Mutating a helical minibinder against the flagellar export chaperone FlgN

Our target is FlgN from Actinomycetota, or possibly one domain of it: MRLREVSDILWRERRLLELLQFKLTEEQLLVAAGRVRWLPSATREVELIMIELQRAELTRAVAVDELAIDLGLVPNPSLAELAAAAPDPWNGVFERHRHALDVAVVEVNALADESHRLLACKVDDIRAALQKVEATT

We start from this 92-residue minibinder: MSKIKKLLKRIKKILKKADKLLEIIEELIEEIEEEEEEEDDENEDEKYEKIEGKYNSDEYRKKLLENLIELAELLVELESVLEILQEFIEED

In silico complex, binder last:
């Protein structure tokens, strides 16, 4: 059975999501500190992590299809289906992975929303600064 | 022609591009949110794992990040030109 292979891929996805949370926080701190000079680099690092996460998800899909055959499941089972079919202790392992991934995705989405808001606010700040300059000329 | 007026025109042009990018970004966020809302009626277990639905959302997310990088580049340019403009005004 390929239970450990799937779990290792899920650990990599969890690590990438944690790194994504960190890079989004860095992006927010750069905007808040007025350090836009580094902002394109920070956003590119977020993009690279998203690409790595997508690759890990595709790798998991292949490994999950192989594991589904071993467990007698239909193709493309969910983590909940894998956890229900997996022998002890893997049922608990996959359930813990599922919960951790769900929590991480919620946090990443919240951080991304805040980052998008801060970028829009920065444009407004520059516009306000320009209006002040125009008033003194 | 005053150098100040040329810089003002340049900054306003860049701000217009930034506004267009923000509109595109908002539209992409709405598309991503609409796809996630369709998934809300599904088993919560499958939300993260659906590859086919996730691939369409991933394409929107890729475009979103590309537009965010371009916006970040415009912000760098805006601050650079604004700094130069402020220096000219201080030197008068």
């Amino acid at each position: 059975m390929r239970l450990r292979e799937v779990s290792d891929i899920l650990w990599r996805e969890r690590r990438l999501l944690e790194l994504l949370q960190f890079k989004l926080t860095e992006e927010q701190l750069l905007v808040a500190a007025g350090r836009v000079r580094w902002l394109p680099s920070a956003t590119r690092e977020v993009e690279l992590i998203m690409i790595e996460l997508q690759r890990a998800e595709l790798t998991r899909a292949v490994a999950v299809d192989e594991l589904a055959i071993d467990l007698g499941l239909v193709p493309n089972p969910s983590l909940a289906e894998l956890a229900a079919a997996a022998p002890d202790p893997w049922n608990g392992v996959f359930e813990r992975h599922r919960h951790a991934l769900d929590v991480a995705v919620v946090e990443v989405n919240a951080l991304a929303d805040e980052s998008h808001r801060l970028l829009a606010c920065k444009v407004d700040d520059i516009r306000a600064a320009l209006q002040k300059v125009e008033a003194t000329t | 022609m005053s150098k100040i007026k040329k810089l003002l025109k340049r900054i306003k042009k860049i701000l217009k591009k930034a506004d267009k990018l923000l509109e595109i970004i908002e539209e992409l966020i709405e598309e991503i949110e609409e796809e996630e809302e369709e998934e809300d009626d599904e088993n919560e277990d499958e939300k993260y794992e659906k590859i086919e639905g996730k691939y369409n959302s991933d394409e929107y997310r890729k475009k979103l990040l590309e537009n965010l990088i371009e916006l970040a580049e415009l912000l760098v340019e805006l601050e650079s030109v604004l700094e130069i403009l402020q220096e000219f005004i201080e030197e008068d």

The site runs along the target's helices. One stretch presents Val36, Leu39, Pro40 and Met50, and another presents His116, Leu119, Val123, Ile126, Leu130 and Val133. The binder's third helix lies against both, while its first helix follows the second stretch and forms salt bridges to the target's Arg127 and Glu134. All the structures and binding outcomes we discuss are a model's predictions, not measurements. Each round makes one mutation in the baseline, the best design so far.

1. We begin with D58K, which gives a far poorer predicted binder, so the baseline stays. This binder loop residue only grazes the target's Gln54, whether it is aspartate or lysine. The charge reversal may disturb the loop or its electrostatic surroundings, but the contacts do not explain so large a loss.

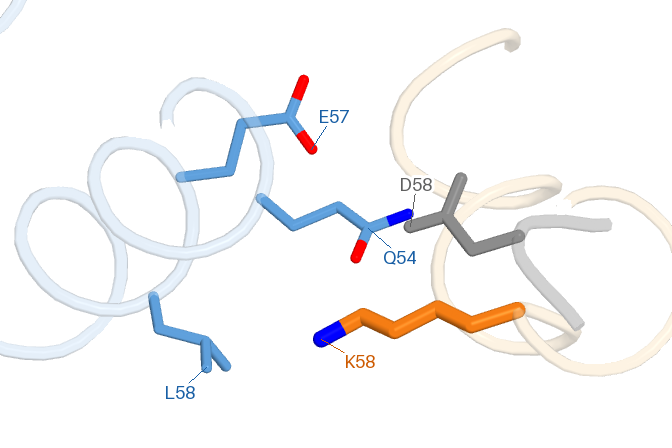
D58K, with the old side chain in gray, the new one in orange, and the target's Gln54, Glu57 and Leu58 in blue. Throughout, dashed lines are the polar contacts of just the one model drawn; the text follows the consensus of the predictions, so the two can differ.

2. Next, L78K underperforms badly in silico and is dropped. Leu78, in the binder's third helix, rests against the target's Ile126. With lysine there, the model cannot place the binder reliably, so we have no new contacts to read. A likely reason is the cost of putting a charge into a hydrophobic contact.

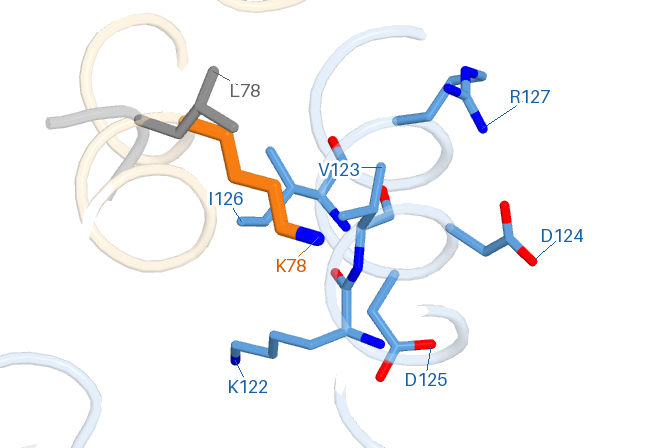
L78K, with the variant laid onto the earlier design's pose, beside the target's Lys122, Val123, Ile126 and Arg127.

3. E49D outperforms the baseline in silico, and we carry it forward. In the binder's second helix, glutamate and aspartate both touch the target's Ser78 and Leu79 and hydrogen-bond to the Leu79 backbone. The shorter side chain may hold the same charge in a better position, though the unchanged contacts leave the reason open.

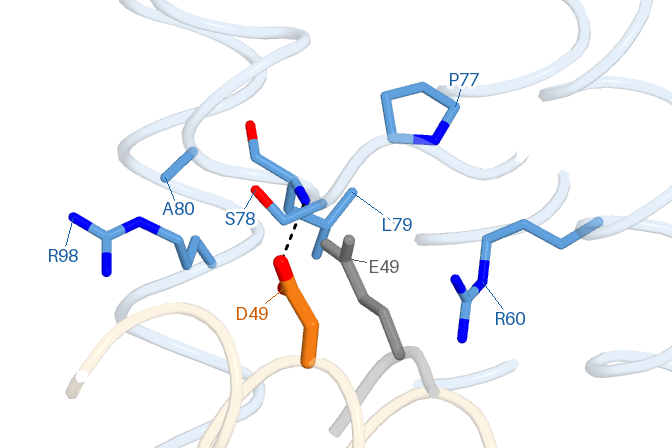
E49D near the target's Arg60, Ser78, Leu79 and Arg98.

4. With K62Y we get a better predicted binder, and the baseline now carries E49D/K62Y. Lys62, in the binder's third helix, hardly reaches the target's Gln54, whereas tyrosine settles against the target's Met50. An aromatic ring suits methionine's flexible, nonpolar side chain, which plausibly helps. The neighboring binder loop also gains contacts with the target's Glu57, Arg60 and Ser78, although some helix contacts elsewhere are lost.

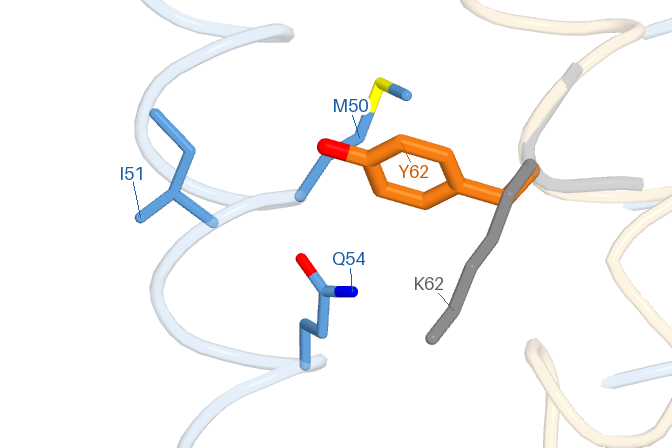
K62Y, with the old binder laid onto the new pose, beside the target's Met50, Ile51 and Gln54.

5. E66W performs about the same in silico and is not kept. The binder's Glu66, one helical turn along, only brushes the target's Met50. Tryptophan spreads over the target's Glu47, Met50 and Ile51, but the binder's Ile69 and Leu75 lose some packing, which may cancel the benefit.

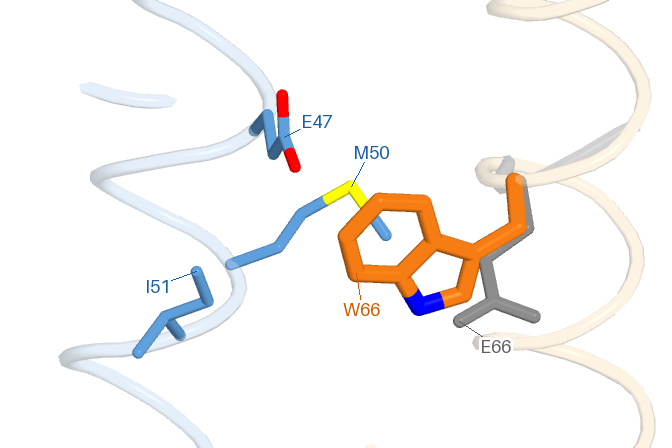
E66W with the target's Glu47, Met50 and Ile51.

6. L15W makes a much poorer predicted binder, and we discard it. Leu15, in the binder's first helix, sits just within reach of the target's Val123, Ile126, Arg127 and Leu130. Tryptophan presses against Val123 and Arg127, the binder shifts, and its loop loses packing on the target's Ser78 and Arg60. The ring is probably too large for this space.

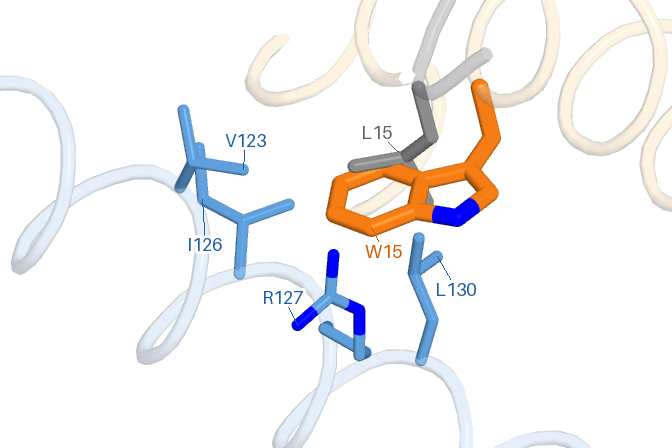
L15W among the target's Val123, Ile126, Arg127 and Leu130.

7. L82K leaves predicted binding about level, so the baseline holds. Leu82, in the binder's third helix, contacts the target's Ile126 and Ala129, while lysine barely reaches Ala129. Compare the same substitution at position 78: here the charge may escape toward solvent, or new first-helix contacts with the target's Leu130 may compensate.

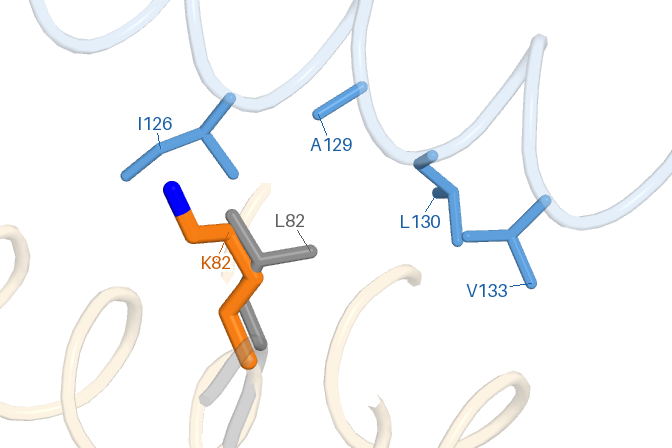
L82K beside the target's Ile126, Ala129, Leu130 and Val133.

8. E79V is neither a better nor a poorer predicted binder, and we leave it. In the binder's third helix, glutamate lies against the target's Val36 and Ile126, and valine keeps only Val36. Neither the charge nor the longer reach appears essential.

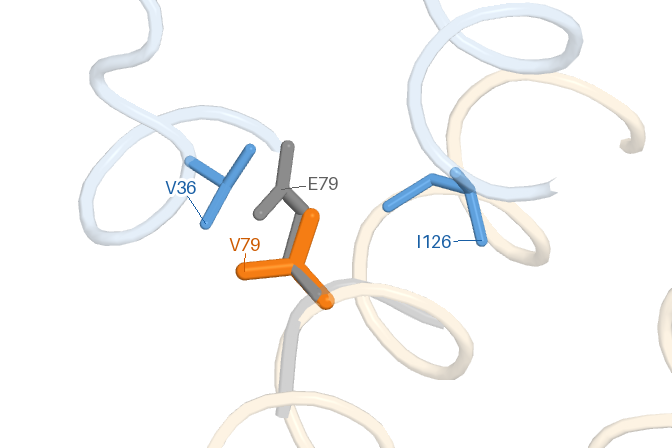
E79V with the target's Val36 and Ile126.

9. E73Y roughly ties with the baseline in silico and is set aside. Glu73, in the binder's third helix, skims the target's Thr43. Tyrosine packs against the target's Pro40 and Thr43 and hydrogen-bonds to its Glu47 and the backbone of its Arg44. Meanwhile the binder's Asn56, Ala72 and Leu75 lose contacts, so this looks like a trade.

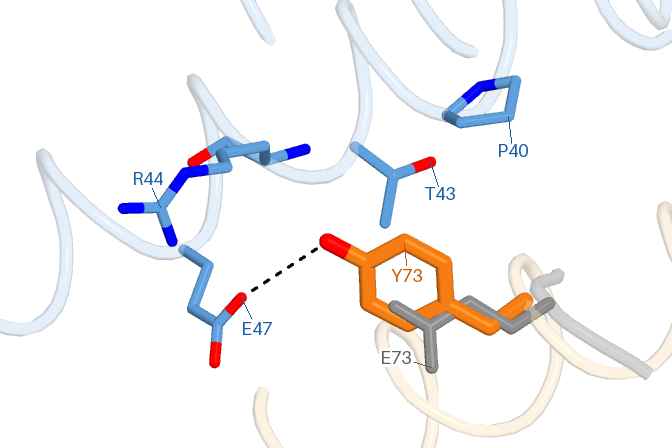
E73Y near the target's Pro40, Thr43, Arg44 and Glu47.

10. K12R makes little difference to predicted binding, and lysine stays. Either residue forms a salt bridge from the binder's first helix to the target's Glu134, so the two positive side chains seem interchangeable here.

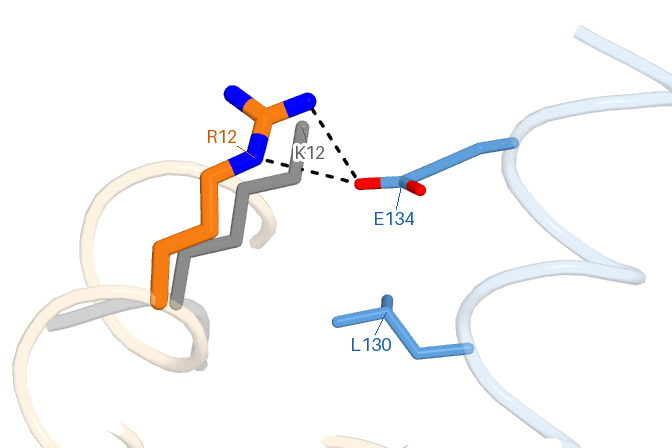
K12R with the target's Leu130 and Glu134.

11. L22Q comes out about even in silico and is not adopted. This position in the binder's first helix switches its contact from the target's Ala120 to His116. Glutamine is a reasonable neighbor for a polar histidine, which may be why losing the leucine is tolerated.

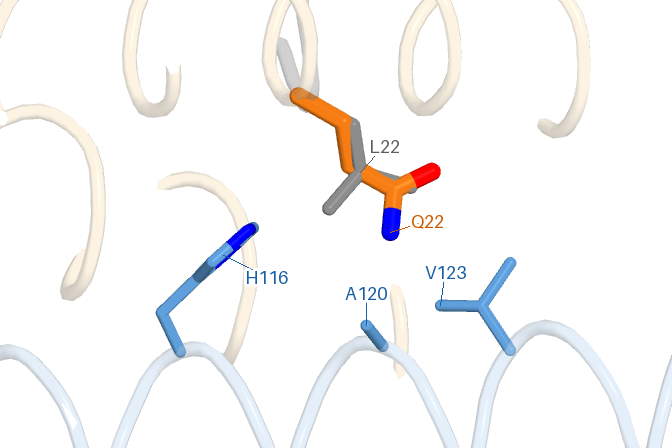
L22Q beside the target's His116, Ala120 and Val123.

12. A72S gives a comparable predicted binder, and the baseline stands. Ala72, in the binder's third helix, nestles against the target's Leu39 and Leu119. Serine keeps Leu39 and exchanges the Leu119 contact for a hydrogen bond to the target's Glu27. That bond may only repay the cost of taking a hydroxyl out of water.

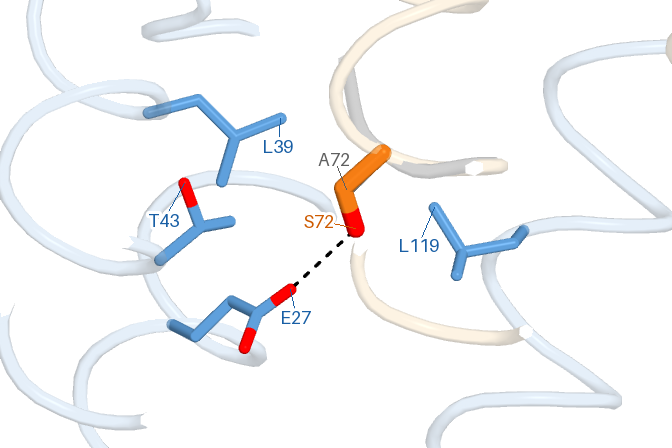
A72S among the target's Glu27, Leu39, Thr43 and Leu119.

13. E52N is close to neutral in silico, so we keep glutamate. The binder's loop residue Glu52 touches the target's Ser78, hydrogen-bonds to the backbone of its Leu79, and uses its own backbone to bond to the target's Arg60. Asparagine merely grazes the target's Asn76, and other loop contacts go too. New contacts from the binder's Arg61 and Tyr62 may make up the difference.

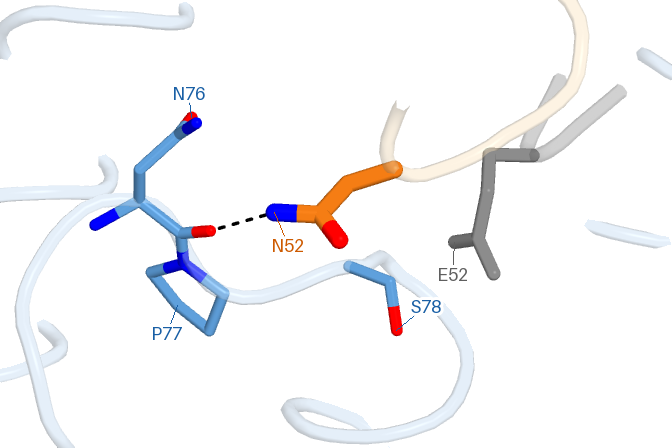
E52N, with the old binder laid onto the new pose, near the target's Asn76, Pro77 and Ser78.

14. With N56H, predicted binding hardly moves, and the mutation is not retained. Both versions of this binder loop residue make a backbone hydrogen bond to the target's Glu57, which needs no particular side chain. Histidine adds packing and a hydrogen bond at the target's Gln54, to no evident benefit.

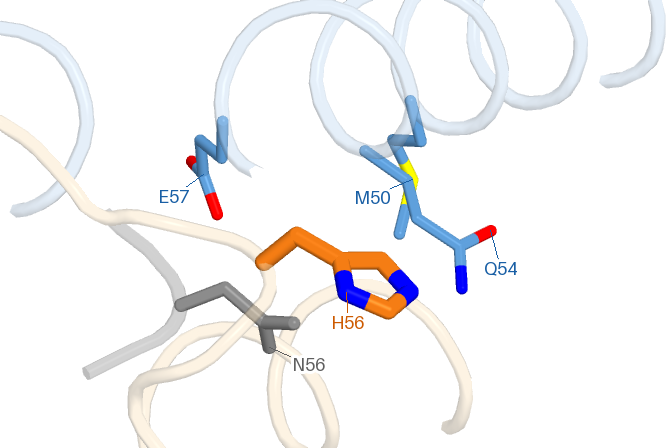
N56H with the target's Met50, Gln54 and Glu57.

15. A72V performs on a par with the baseline in silico, and alanine remains. Valine keeps the contacts with the target's Leu39 and Leu119 and adds its Thr43, while the binder's Leu75 and Val76 lose some packing. Taken with serine, this suggests that the position accepts several small side chains.

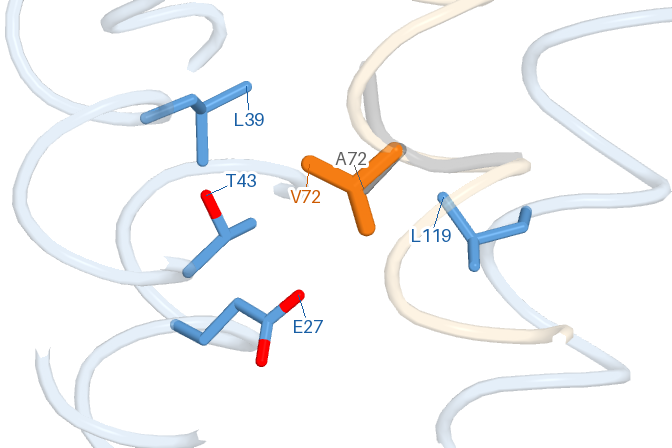
A72V among the target's Glu27, Leu39, Thr43 and Leu119.

16. I29N yields a similar predicted binder and is left behind. In the binder's first helix, isoleucine leans on the target's His116, and asparagine hydrogen-bonds to it instead. Histidine offers both a flat face and polar nitrogens, so either kind of partner may serve.

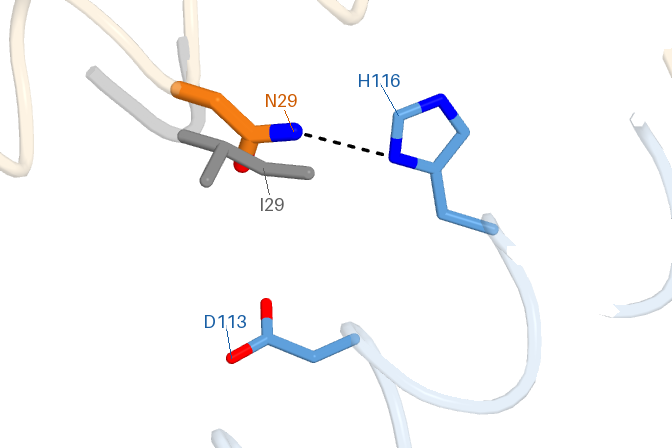
I29N beside the target's Asp113 and His116.

17. I89L brings no real change in silico, and isoleucine stays. Near the end of the binder's third helix, both isomers touch the target's Val133, while the neighboring contact moves from its Thr137 to Thr136. Exact shape seems to matter little at this edge.

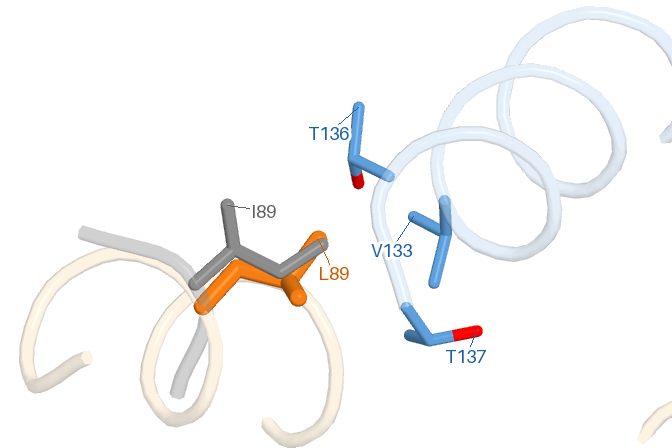
I89L with the target's Val133, Thr136 and Thr137.

18. E66Q about matches the baseline in predicted binding and is not carried forward. In the binder's third helix, glutamine rests on the target's Met50, which glutamate only brushes, but the binder's Leu75 loses the target's Val36. As with tryptophan, more contact from this position brings no net gain.

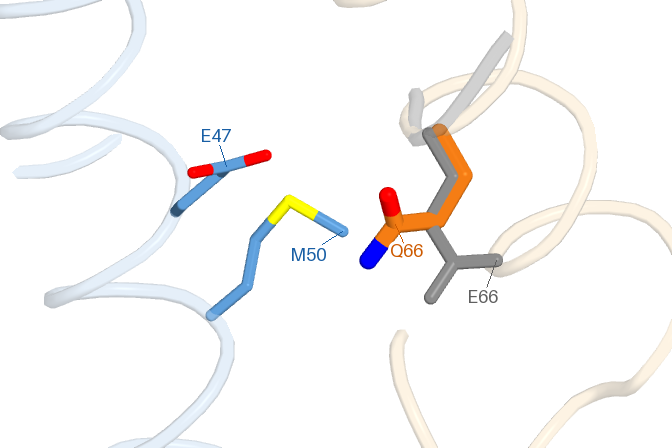
E66Q near the target's Glu47 and Met50.

The best design is therefore E49D/K62Y, a far better predicted binder than the start, with a confidently modelled interface: MSKIKKLLKRIKKILKKADKLLEIIEELIEEIEEEEEEEDDENEDEKYDKIEGKYNSDEYRYKLLENLIELAELLVELESVLEILQEFIEED

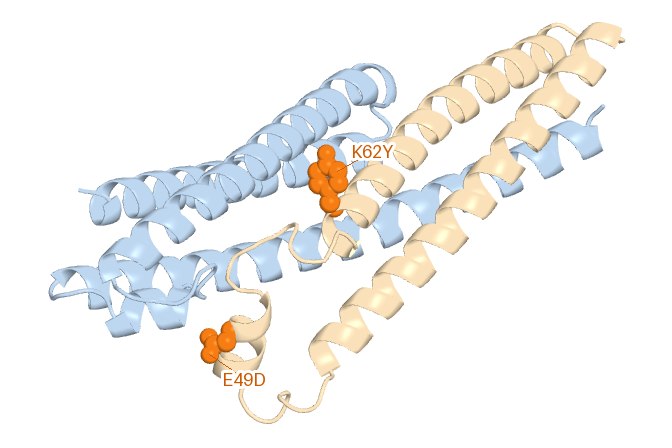
The whole final complex, with the target in pale blue, the binder in pale orange, and the E49D/K62Y side chains as orange spheres.

So what does this target want? The predictions favor a hydrophobic face on the binder's third helix, where Leu65, Leu68, Ile69, Leu71, Leu75, Val76 and Leu78 carry much of the packing. Of these, only Leu78 is tested, and it appears to need a nonpolar side chain against the target's Ile126. The binder's first helix adds packing and salt bridges, from Asp19 to the target's Arg127 and from a positive residue at 12 to the target's Glu134. The predictions also favor tyrosine at binder position 62, against the target's Met50, and aspartate at 49, although Asp49 is not among the final design's direct contacts.

Binder position 72 accepts alanine, serine or valine, and positions 22, 29, 52, 56, 66, 73, 79, 82 and 89 tolerate the substitutions tried, with added local contacts often accompanied by losses elsewhere. What the predictions tell us to avoid in the binder is lysine in place of Leu78, a bulky tryptophan in place of Leu15, and a charge reversal at Asp58.